How can a binder cover exposed hydrophobic side chains while also satisfying the acidic, basic and polar groups beside them? That is the problem at this site on the phosphocarrier protein HPr from Chlamydiia, where helical leucines and a methionine neighbour strands and loops of mixed charge.

Target sequence: MKENSNQKKTCPSQARAYFVVQNDRGIHTRPATEIVRLASQFKCDLRLNYRKIEVNARSILGILMLEAGKGARILVKAKGDDAEEAILAMKKLASEQFHIKY

Starting nanobody: QVQLQESGGGLVMTGGSLRLSCAVSGRTFDINISAWFRQAPGKEREFVSGMLLRNGKTYSADSVKDRFTISRDKTKNTVYLQMNSLKPEDTAVYYCAAEWEYDNSNHGRDEVDNYWGQGTQVTVSS

Modelled complex:
């Protein structure tokens, strides 16, 4: 089924929120992997912003490049129909320390 | 298929310099990120320096930002890491990494593929 151009004229849903990195070792490879896995569950475009660096949440290299330590405030931005669901899921994942126990 | 191969590692005295190279072979699309990471024994792999090709900006970890410079030669498909004023704590295996981003029109989002090299040892002696 071919999508109609009328969908290109609608403003897609947008959402954003901050989360704080609670992990003692920050966003190292394991938390970064969890972020990528979460981002892959949603259709929206999902970005993370920290200290003037904005990266695709599906980019393991980009996420690691943020060098977000404990206490870092990360802005997550979502654009797409499931944007709000993605934001809530990301905040929940961060509050659970990306399923990492130290 | 895309392959990354590092070279230029070795033994160097404190205060010395090295230049690492990462040759990219195979069909390469517009690479979105070129980056260097390192891993010391018993430590997790950590970011060293990276380049966002979308805007041309470079970023380096605070511990190296005045000493290390990432650059790229598009004509040779090669990424470099110039390392100056080396310290013993810079001792690690250095990995080149790259990713490309492409629009999958069925999803309305960018997809990402990542590639890593095998690593090259850098040892800085006192």
């Amino acid at each position: 089924m071919k999508e109609n151009s009328n969908q290109k004229k609608t403003c897609p849903s947008q959402a954003r929120a901050y989360f704080v990195v609670q992990n003692d070792r920050g966003i190292h490879t394991r938390p970064a992997t969890e972020i990528v896995r979460l981002a892959s569950q949603f259709k929206c475009d999902l970005r993370l912003n920290y200290r003037k660096i904005e990266v695709n949440a599906r980019s393991i290299l980009g996420i690691l490049m943020l060098e977000a330590g404990k206490g870092a405030r990360i802005l997550v931005k979502a654009k797409g129909d499931d944007a709000e669901e993605a934001i809530l899921a990301m905040k929940k994942l961060a509050s659970e320390q990306f399923h990492i126990k130290y | 298929q895309v392959q990354l191969q590092e070279s230029g590692g070795g033994l160097v005295m404190t205060g010395g310099s090295l230049r690492l190279s990462c040759a990219v072979s195979g069909r390469t699309f517009d690479i979105n990120i070129s980056a260097w990471f390192r891993q010391a024994p018993g430590k997790e792999r950590e970011f060293v320096s990276g380049m966002l090709l979308r805007n041309g900006k470079t970023y380096s970890a605070d511990s190296v930002k005045d000493r290390f410079t990432i650059s790229r030669d598009k004509t040779k498909n090669t990424v470099y890491l110039q390392m100056n004023s080396l310290k013993p704590e810079d001792t690690a295996v250095y990995y080149c990494a790259a990713e490309w981003e492409y629009d999958n029109s069925n999803h309305g989002r960018d997809e990402v593929d990542n590639y890593w090299g095998q690593g090259t040892q850098v040892t800085v002696s006192s």

All structures and effects here are computed, and none has been confirmed by experiment. Numbering runs sequentially along each chain, without an antibody scheme. Every mutation is made in the baseline, the best nanobody so far, which changes only when a mutant improves on it.

## Mutant E101I

What happens when isoleucine replaces Glu101 in CDR3?

E101I is predicted to be deleterious. Glutamate forms a salt bridge with target Arg47 and a hydrogen bond with target Asn56. An isoleucine side chain can make neither, and it finds no lasting contact.

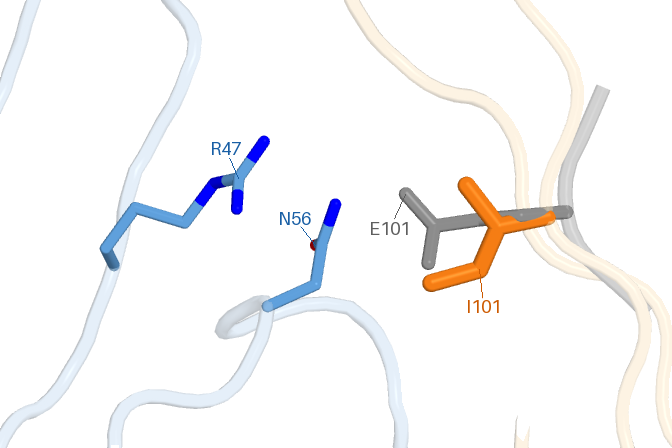
E101I beside target Arg47 and Asn56, with the old side chain gray, the new one orange and target residues blue. Dashes in these pictures mark polar contacts in a single prediction; the text follows the consensus of the predictions, so the two can differ.

## Mutant E99A

How does trimming Glu99 in CDR3 affect the design?

By the model, E99A is less likely to bind. Alanine still touches target Leu61 but loses the hydrogen bond to target Ser59. Binder Glu101 also loses its bond to target Asn56, and new contacts elsewhere apparently fail to compensate.

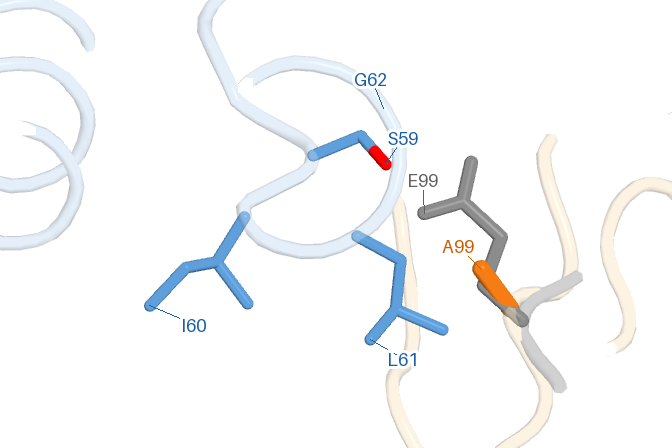
E99A with target Ser59, Ile60, Leu61 and Gly62.

## Mutant A98F

What does a ring do at CDR3 position 98?

A98F is predicted to be beneficial and enters the baseline. Alanine and phenylalanine both merely graze target Leu61, so the contacts do not explain the gain.

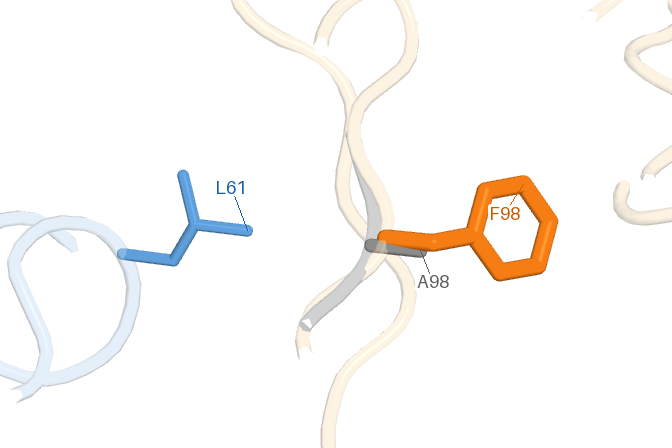
A98F near target Leu61.

## Mutant E99R

What follows from reversing the charge of Glu99?

E99R is predicted to be severely harmful. The model no longer places the binder reliably, so new contacts cannot be read. Together with E99A, this suggests that glutamate's hydrogen bond to target Ser59 matters.

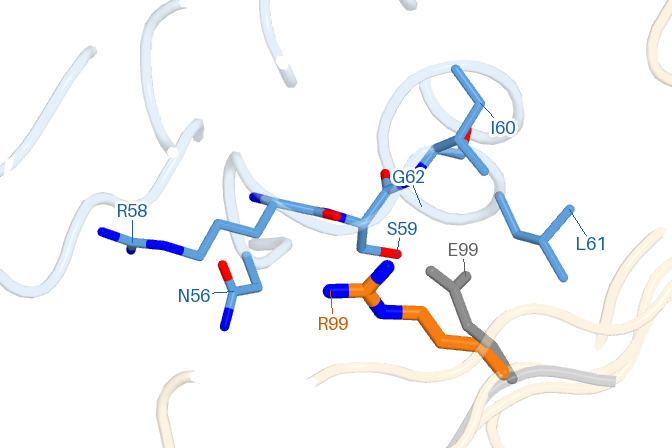
E99R laid onto the earlier pose, with target Arg58, Ser59 and Leu61.

## Mutant I33Q

How does glutamine fare in place of Ile33 in CDR1?

The model makes I33Q less likely to bind. Isoleucine rests against target Leu61 and Met65, whereas glutamine only brushes target Ser59, Gly62 and Met65. A polar amide probably covers this greasy surface poorly.

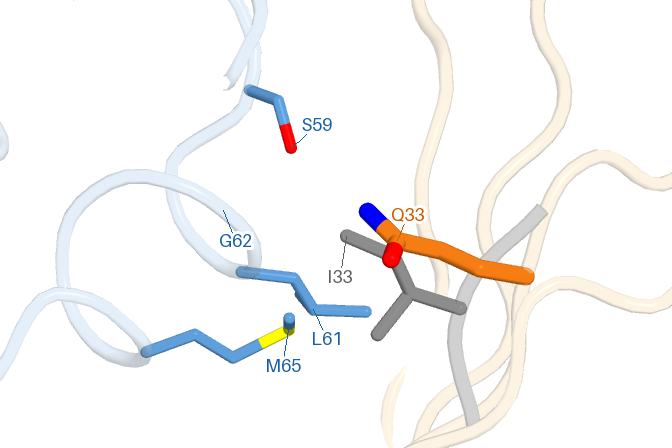
I33Q with target Ser59, Leu61, Gly62 and Met65.

## Mutant R109I

What if Arg109 in CDR3 becomes isoleucine?

The predicted effect of R109I is harmful. Arginine hydrogen-bonds to the backbone of target Phe42 and Lys43 and lies along target Lys43, Asp45 and Arg58. Isoleucine retains only packing against Lys43. The lost contacts seem to outweigh any relief from repulsion by Arg58.

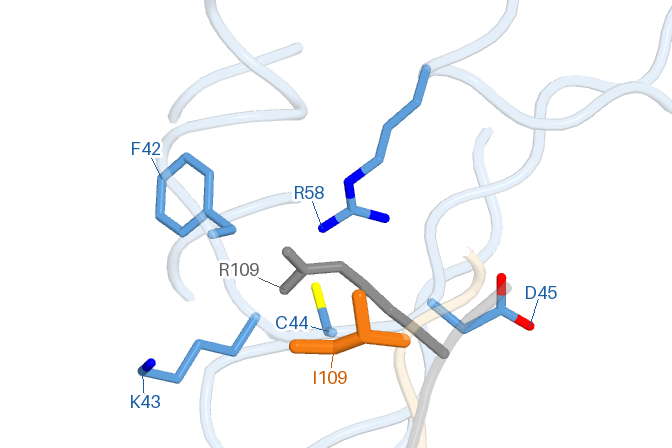
R109I with target Phe42, Lys43, Asp45 and Arg58.

## Mutant D110T

What comes of exchanging Asp110 in CDR3 for threonine?

D110T is predicted to be neutral and is not kept. Aspartate pairs with target Arg47 but sits near the like-charged target Asp45. Threonine sheds both interactions and hydrogen-bonds to target Asn56, while binder Arg109 loses its packing against target Arg58. These changes may cancel.

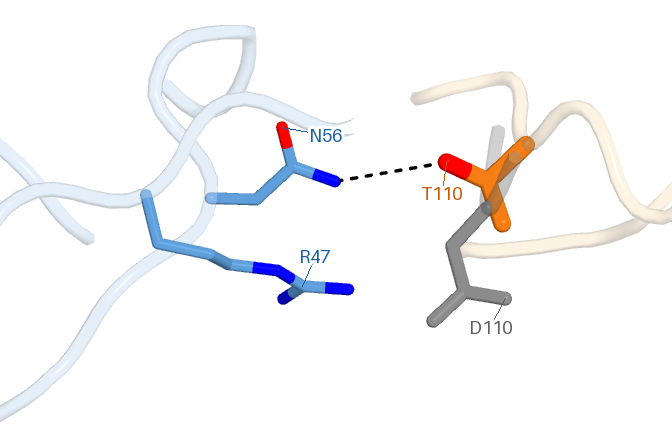
D110T with target Arg47 and Asn56.

## Mutant D110Y

How does tyrosine fare at the same position?

D110Y is more likely to bind, by the model, and is carried forward. Aspartate's charge interactions give way to a backbone hydrogen bond with target Asn56. Threonine also removes the charge, so the ring may contribute something, although the contacts do not show what.

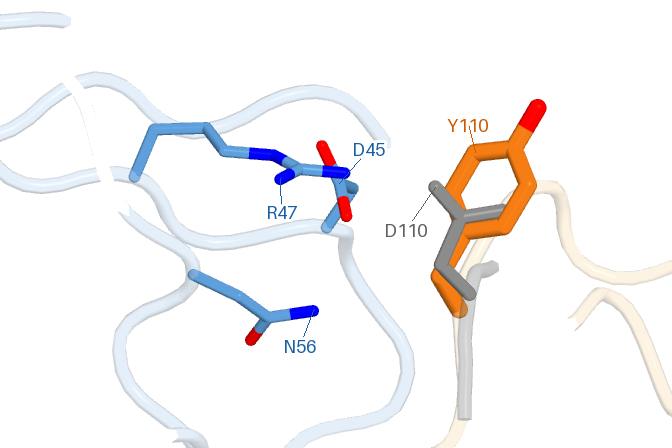
D110Y with target Asp45, Arg47 and Asn56.

## Mutant E101F

What does phenylalanine do in place of Glu101?

E101F is predicted to be strongly deleterious. The links to target Arg47 and Asn56 vanish, and the ring finds no stable partner. The loss spreads along CDR3: Tyr110 and Val112 give up contacts with target Asn56, and Arg109 its bond to target Phe42.

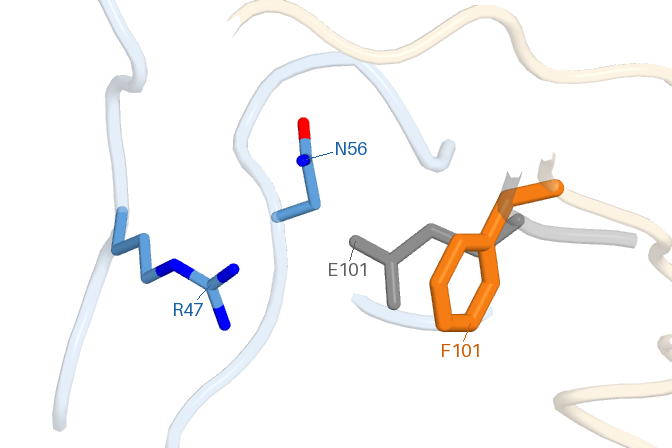
E101F with target Arg47 and Asn56.

## Mutant E101T

What about a small polar residue there?

By the model, E101T is far less likely to bind. Threonine likewise holds neither target Arg47 nor Asn56. Polarity alone seems insufficient, and the position probably needs glutamate's charge and reach.

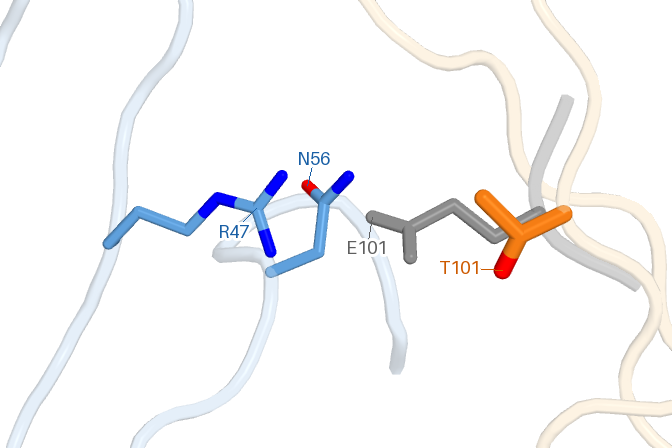
E101T with target Arg47 and Asn56.

## Mutant Y59N

What happens when Tyr59 in CDR2 becomes asparagine?

Y59N is predicted to be helpful and joins the baseline. Asparagine preserves contact with target Ile53 and Met65 and adds hydrogen bonds to the backbone of target Met65 and Leu66. Binder Lys57 also bonds to the backbone of target Lys52. These gains plausibly outweigh the contacts lost by binder Ile33 with target Met65 and by binder Glu44 with target His28.

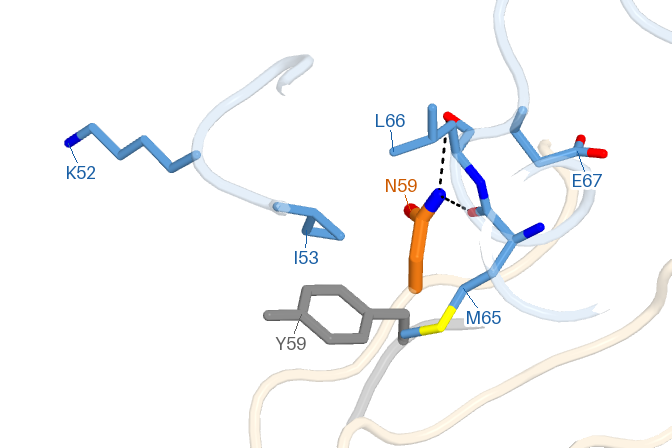
Y59N with target Lys52, Ile53, Met65 and Leu66.

## Mutant N114F

How does phenylalanine compare with Asn114 in CDR3?

The prediction for N114F is neutral, so asparagine stays. The ring keeps contact with target Leu61 and adds target Ile60. Perhaps offsetting this, binder Ile33 loses target Leu61 and binder Asn59 loses target Ile53.

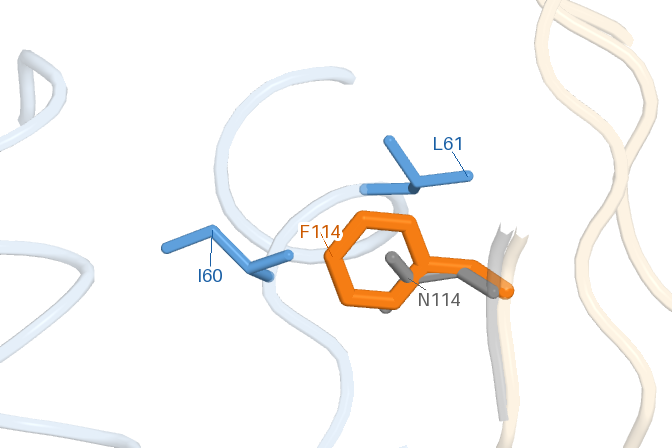
N114F with target Ile60 and Leu61.

## Mutant A97T

What results from enlarging Ala97 in CDR3 to threonine?

A97T is predicted to be very harmful. Both residues touch target Leu61, so the contacts leave the drop unexplained. There may be little room here for a branched, polar side chain.

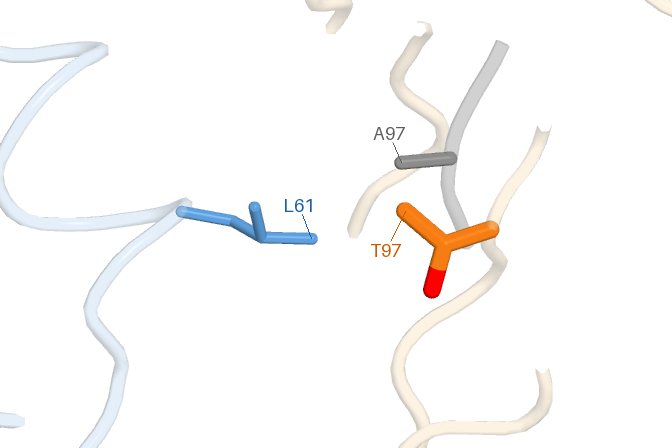
A97T against target Leu61.

## Mutant I33T

What if Ile33 becomes threonine?

The model finds I33T much less likely to bind. Threonine still meets target Leu61, but binder Asn114 loses that residue and binder Asn59 loses its bond to target Leu66. New bonds from binder Glu99 to the backbone of target Ile60 and Leu61 apparently cannot compensate. As with glutamine, polarity seems unwelcome here.

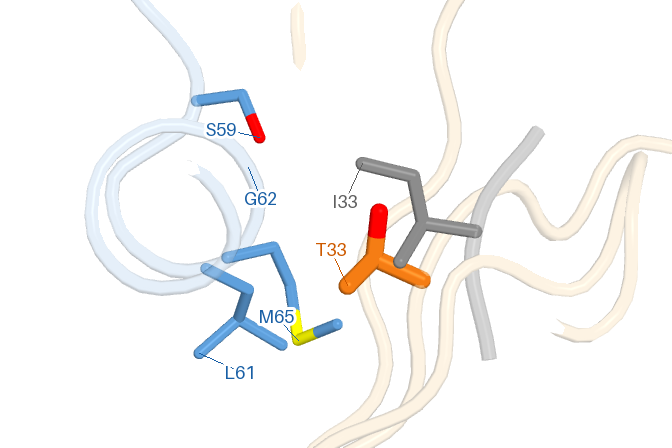
I33T with target Ser59, Leu61, Gly62 and Met65.

## Mutant G108F

What does a bulky ring do in place of Gly108 in CDR3?

G108F is predicted to be neutral and is set aside. Glycine skims target Asp45, whereas phenylalanine reaches target Pro12 and Gly80, and binder Arg109 gains a bond to the backbone of target Ser40. Added contacts need not improve a design.

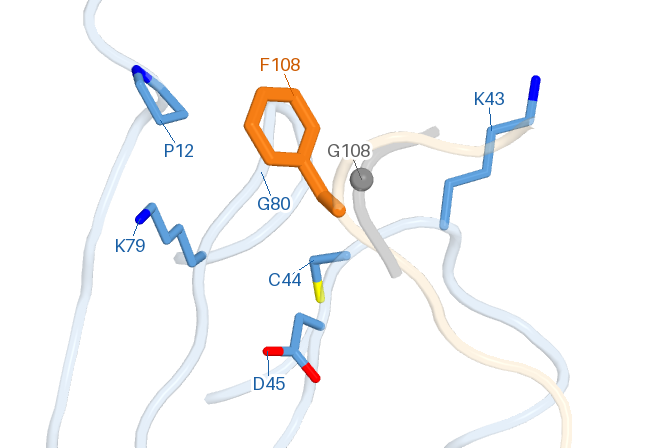
G108F with target Pro12, Asp45 and Gly80.

## Mutant G108L

How does leucine fare there?

By the model, G108L is about as likely to bind as the baseline, and glycine remains. Leucine makes only glancing contact with target Lys43, Asp45 and Lys79, consistent with a tolerant position at the interface's edge.

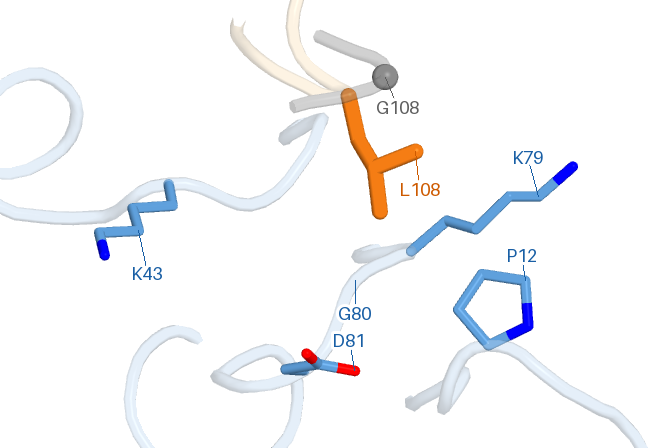
G108L with target Lys43, Lys79 and Gly80.

## Mutant H107K

What changes when His107 in CDR3 becomes lysine?

H107K is predicted to be harmless, but brings no gain and is not adopted. Histidine hardly reaches target Lys43 and lysine has no persistent partner, so little appears to be at stake.

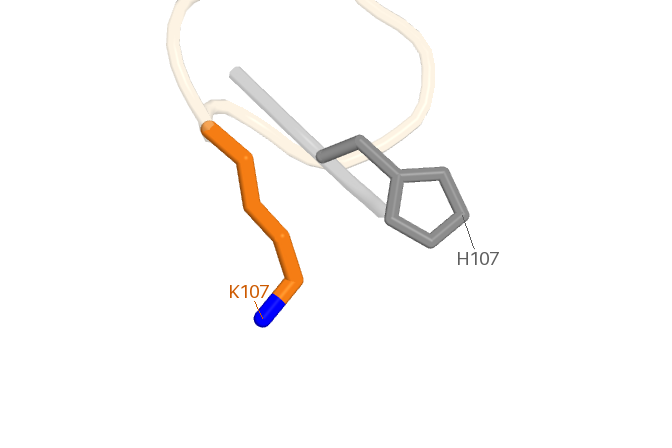
H107K with the old binder laid onto the new pose and no target residue close enough to draw.

## Mutant E111D

What is the effect of shortening Glu111 in CDR3?

E111D is predicted to be neutral, leaving the baseline unchanged. Aspartate turns a faint contact with target Arg58 into a salt bridge, and binder Tyr110 meets target Asp45. Binder Val112 loses its packing against that arginine, which may offset the gain.

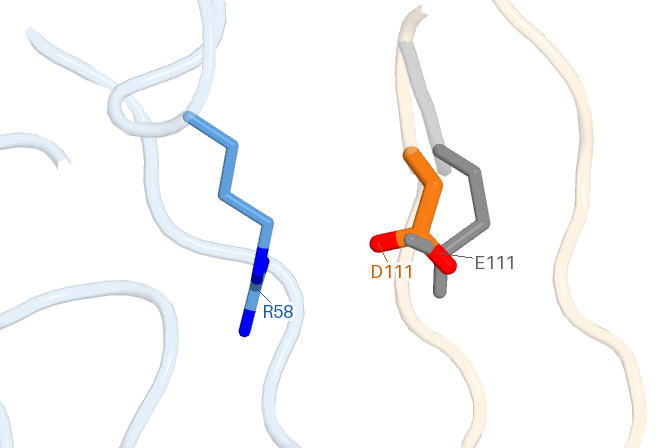
E111D with target Arg58.

## What the predictions favor

The best design carries Y59N, A98F and D110Y. By the model, it is far more likely to bind than the starting nanobody, and its interface is confidently predicted.

Final sequence: QVQLQESGGGLVMTGGSLRLSCAVSGRTFDINISAWFRQAPGKEREFVSGMLLRNGKTNSADSVKDRFTISRDKTKNTVYLQMNSLKPEDTAVYYCAFEWEYDNSNHGRYEVDNYWGQGTQVTVSS

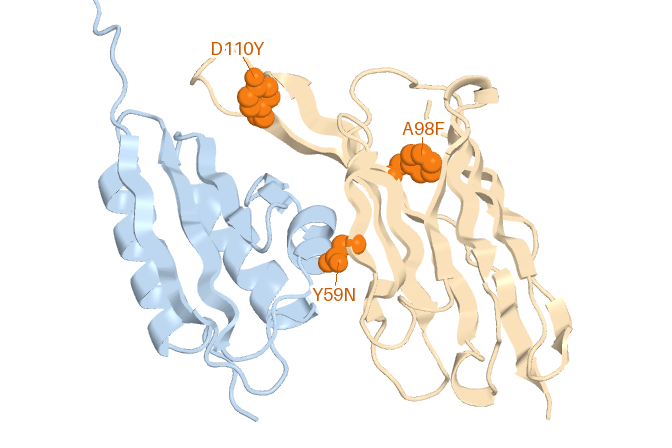
The final complex, with the target pale blue, the binder pale orange and the mutated side chains as orange spheres.

The predictions favor nonpolar cover for target Leu61, Leu64 and Met65, supplied by binder Ile33 and a small Ala97, along with the untested Phe37, Phe47, Leu52 and Trp116. Around that patch they favor specific polar partners: Glu99 for target Ser59, Glu101 for target Arg47 and Asn56, and Asn59 and Arg109 for the target's backbone. Aromatic residues suit binder positions 98 and 110, for reasons the contacts leave open.

The mutations tried at binder positions 107, 108, 111 and 114 make little difference. The predictions argue against polar residues at 33, threonine at 97, a hydrophobic replacement for Arg109, and giving up either Glu99 or Glu101.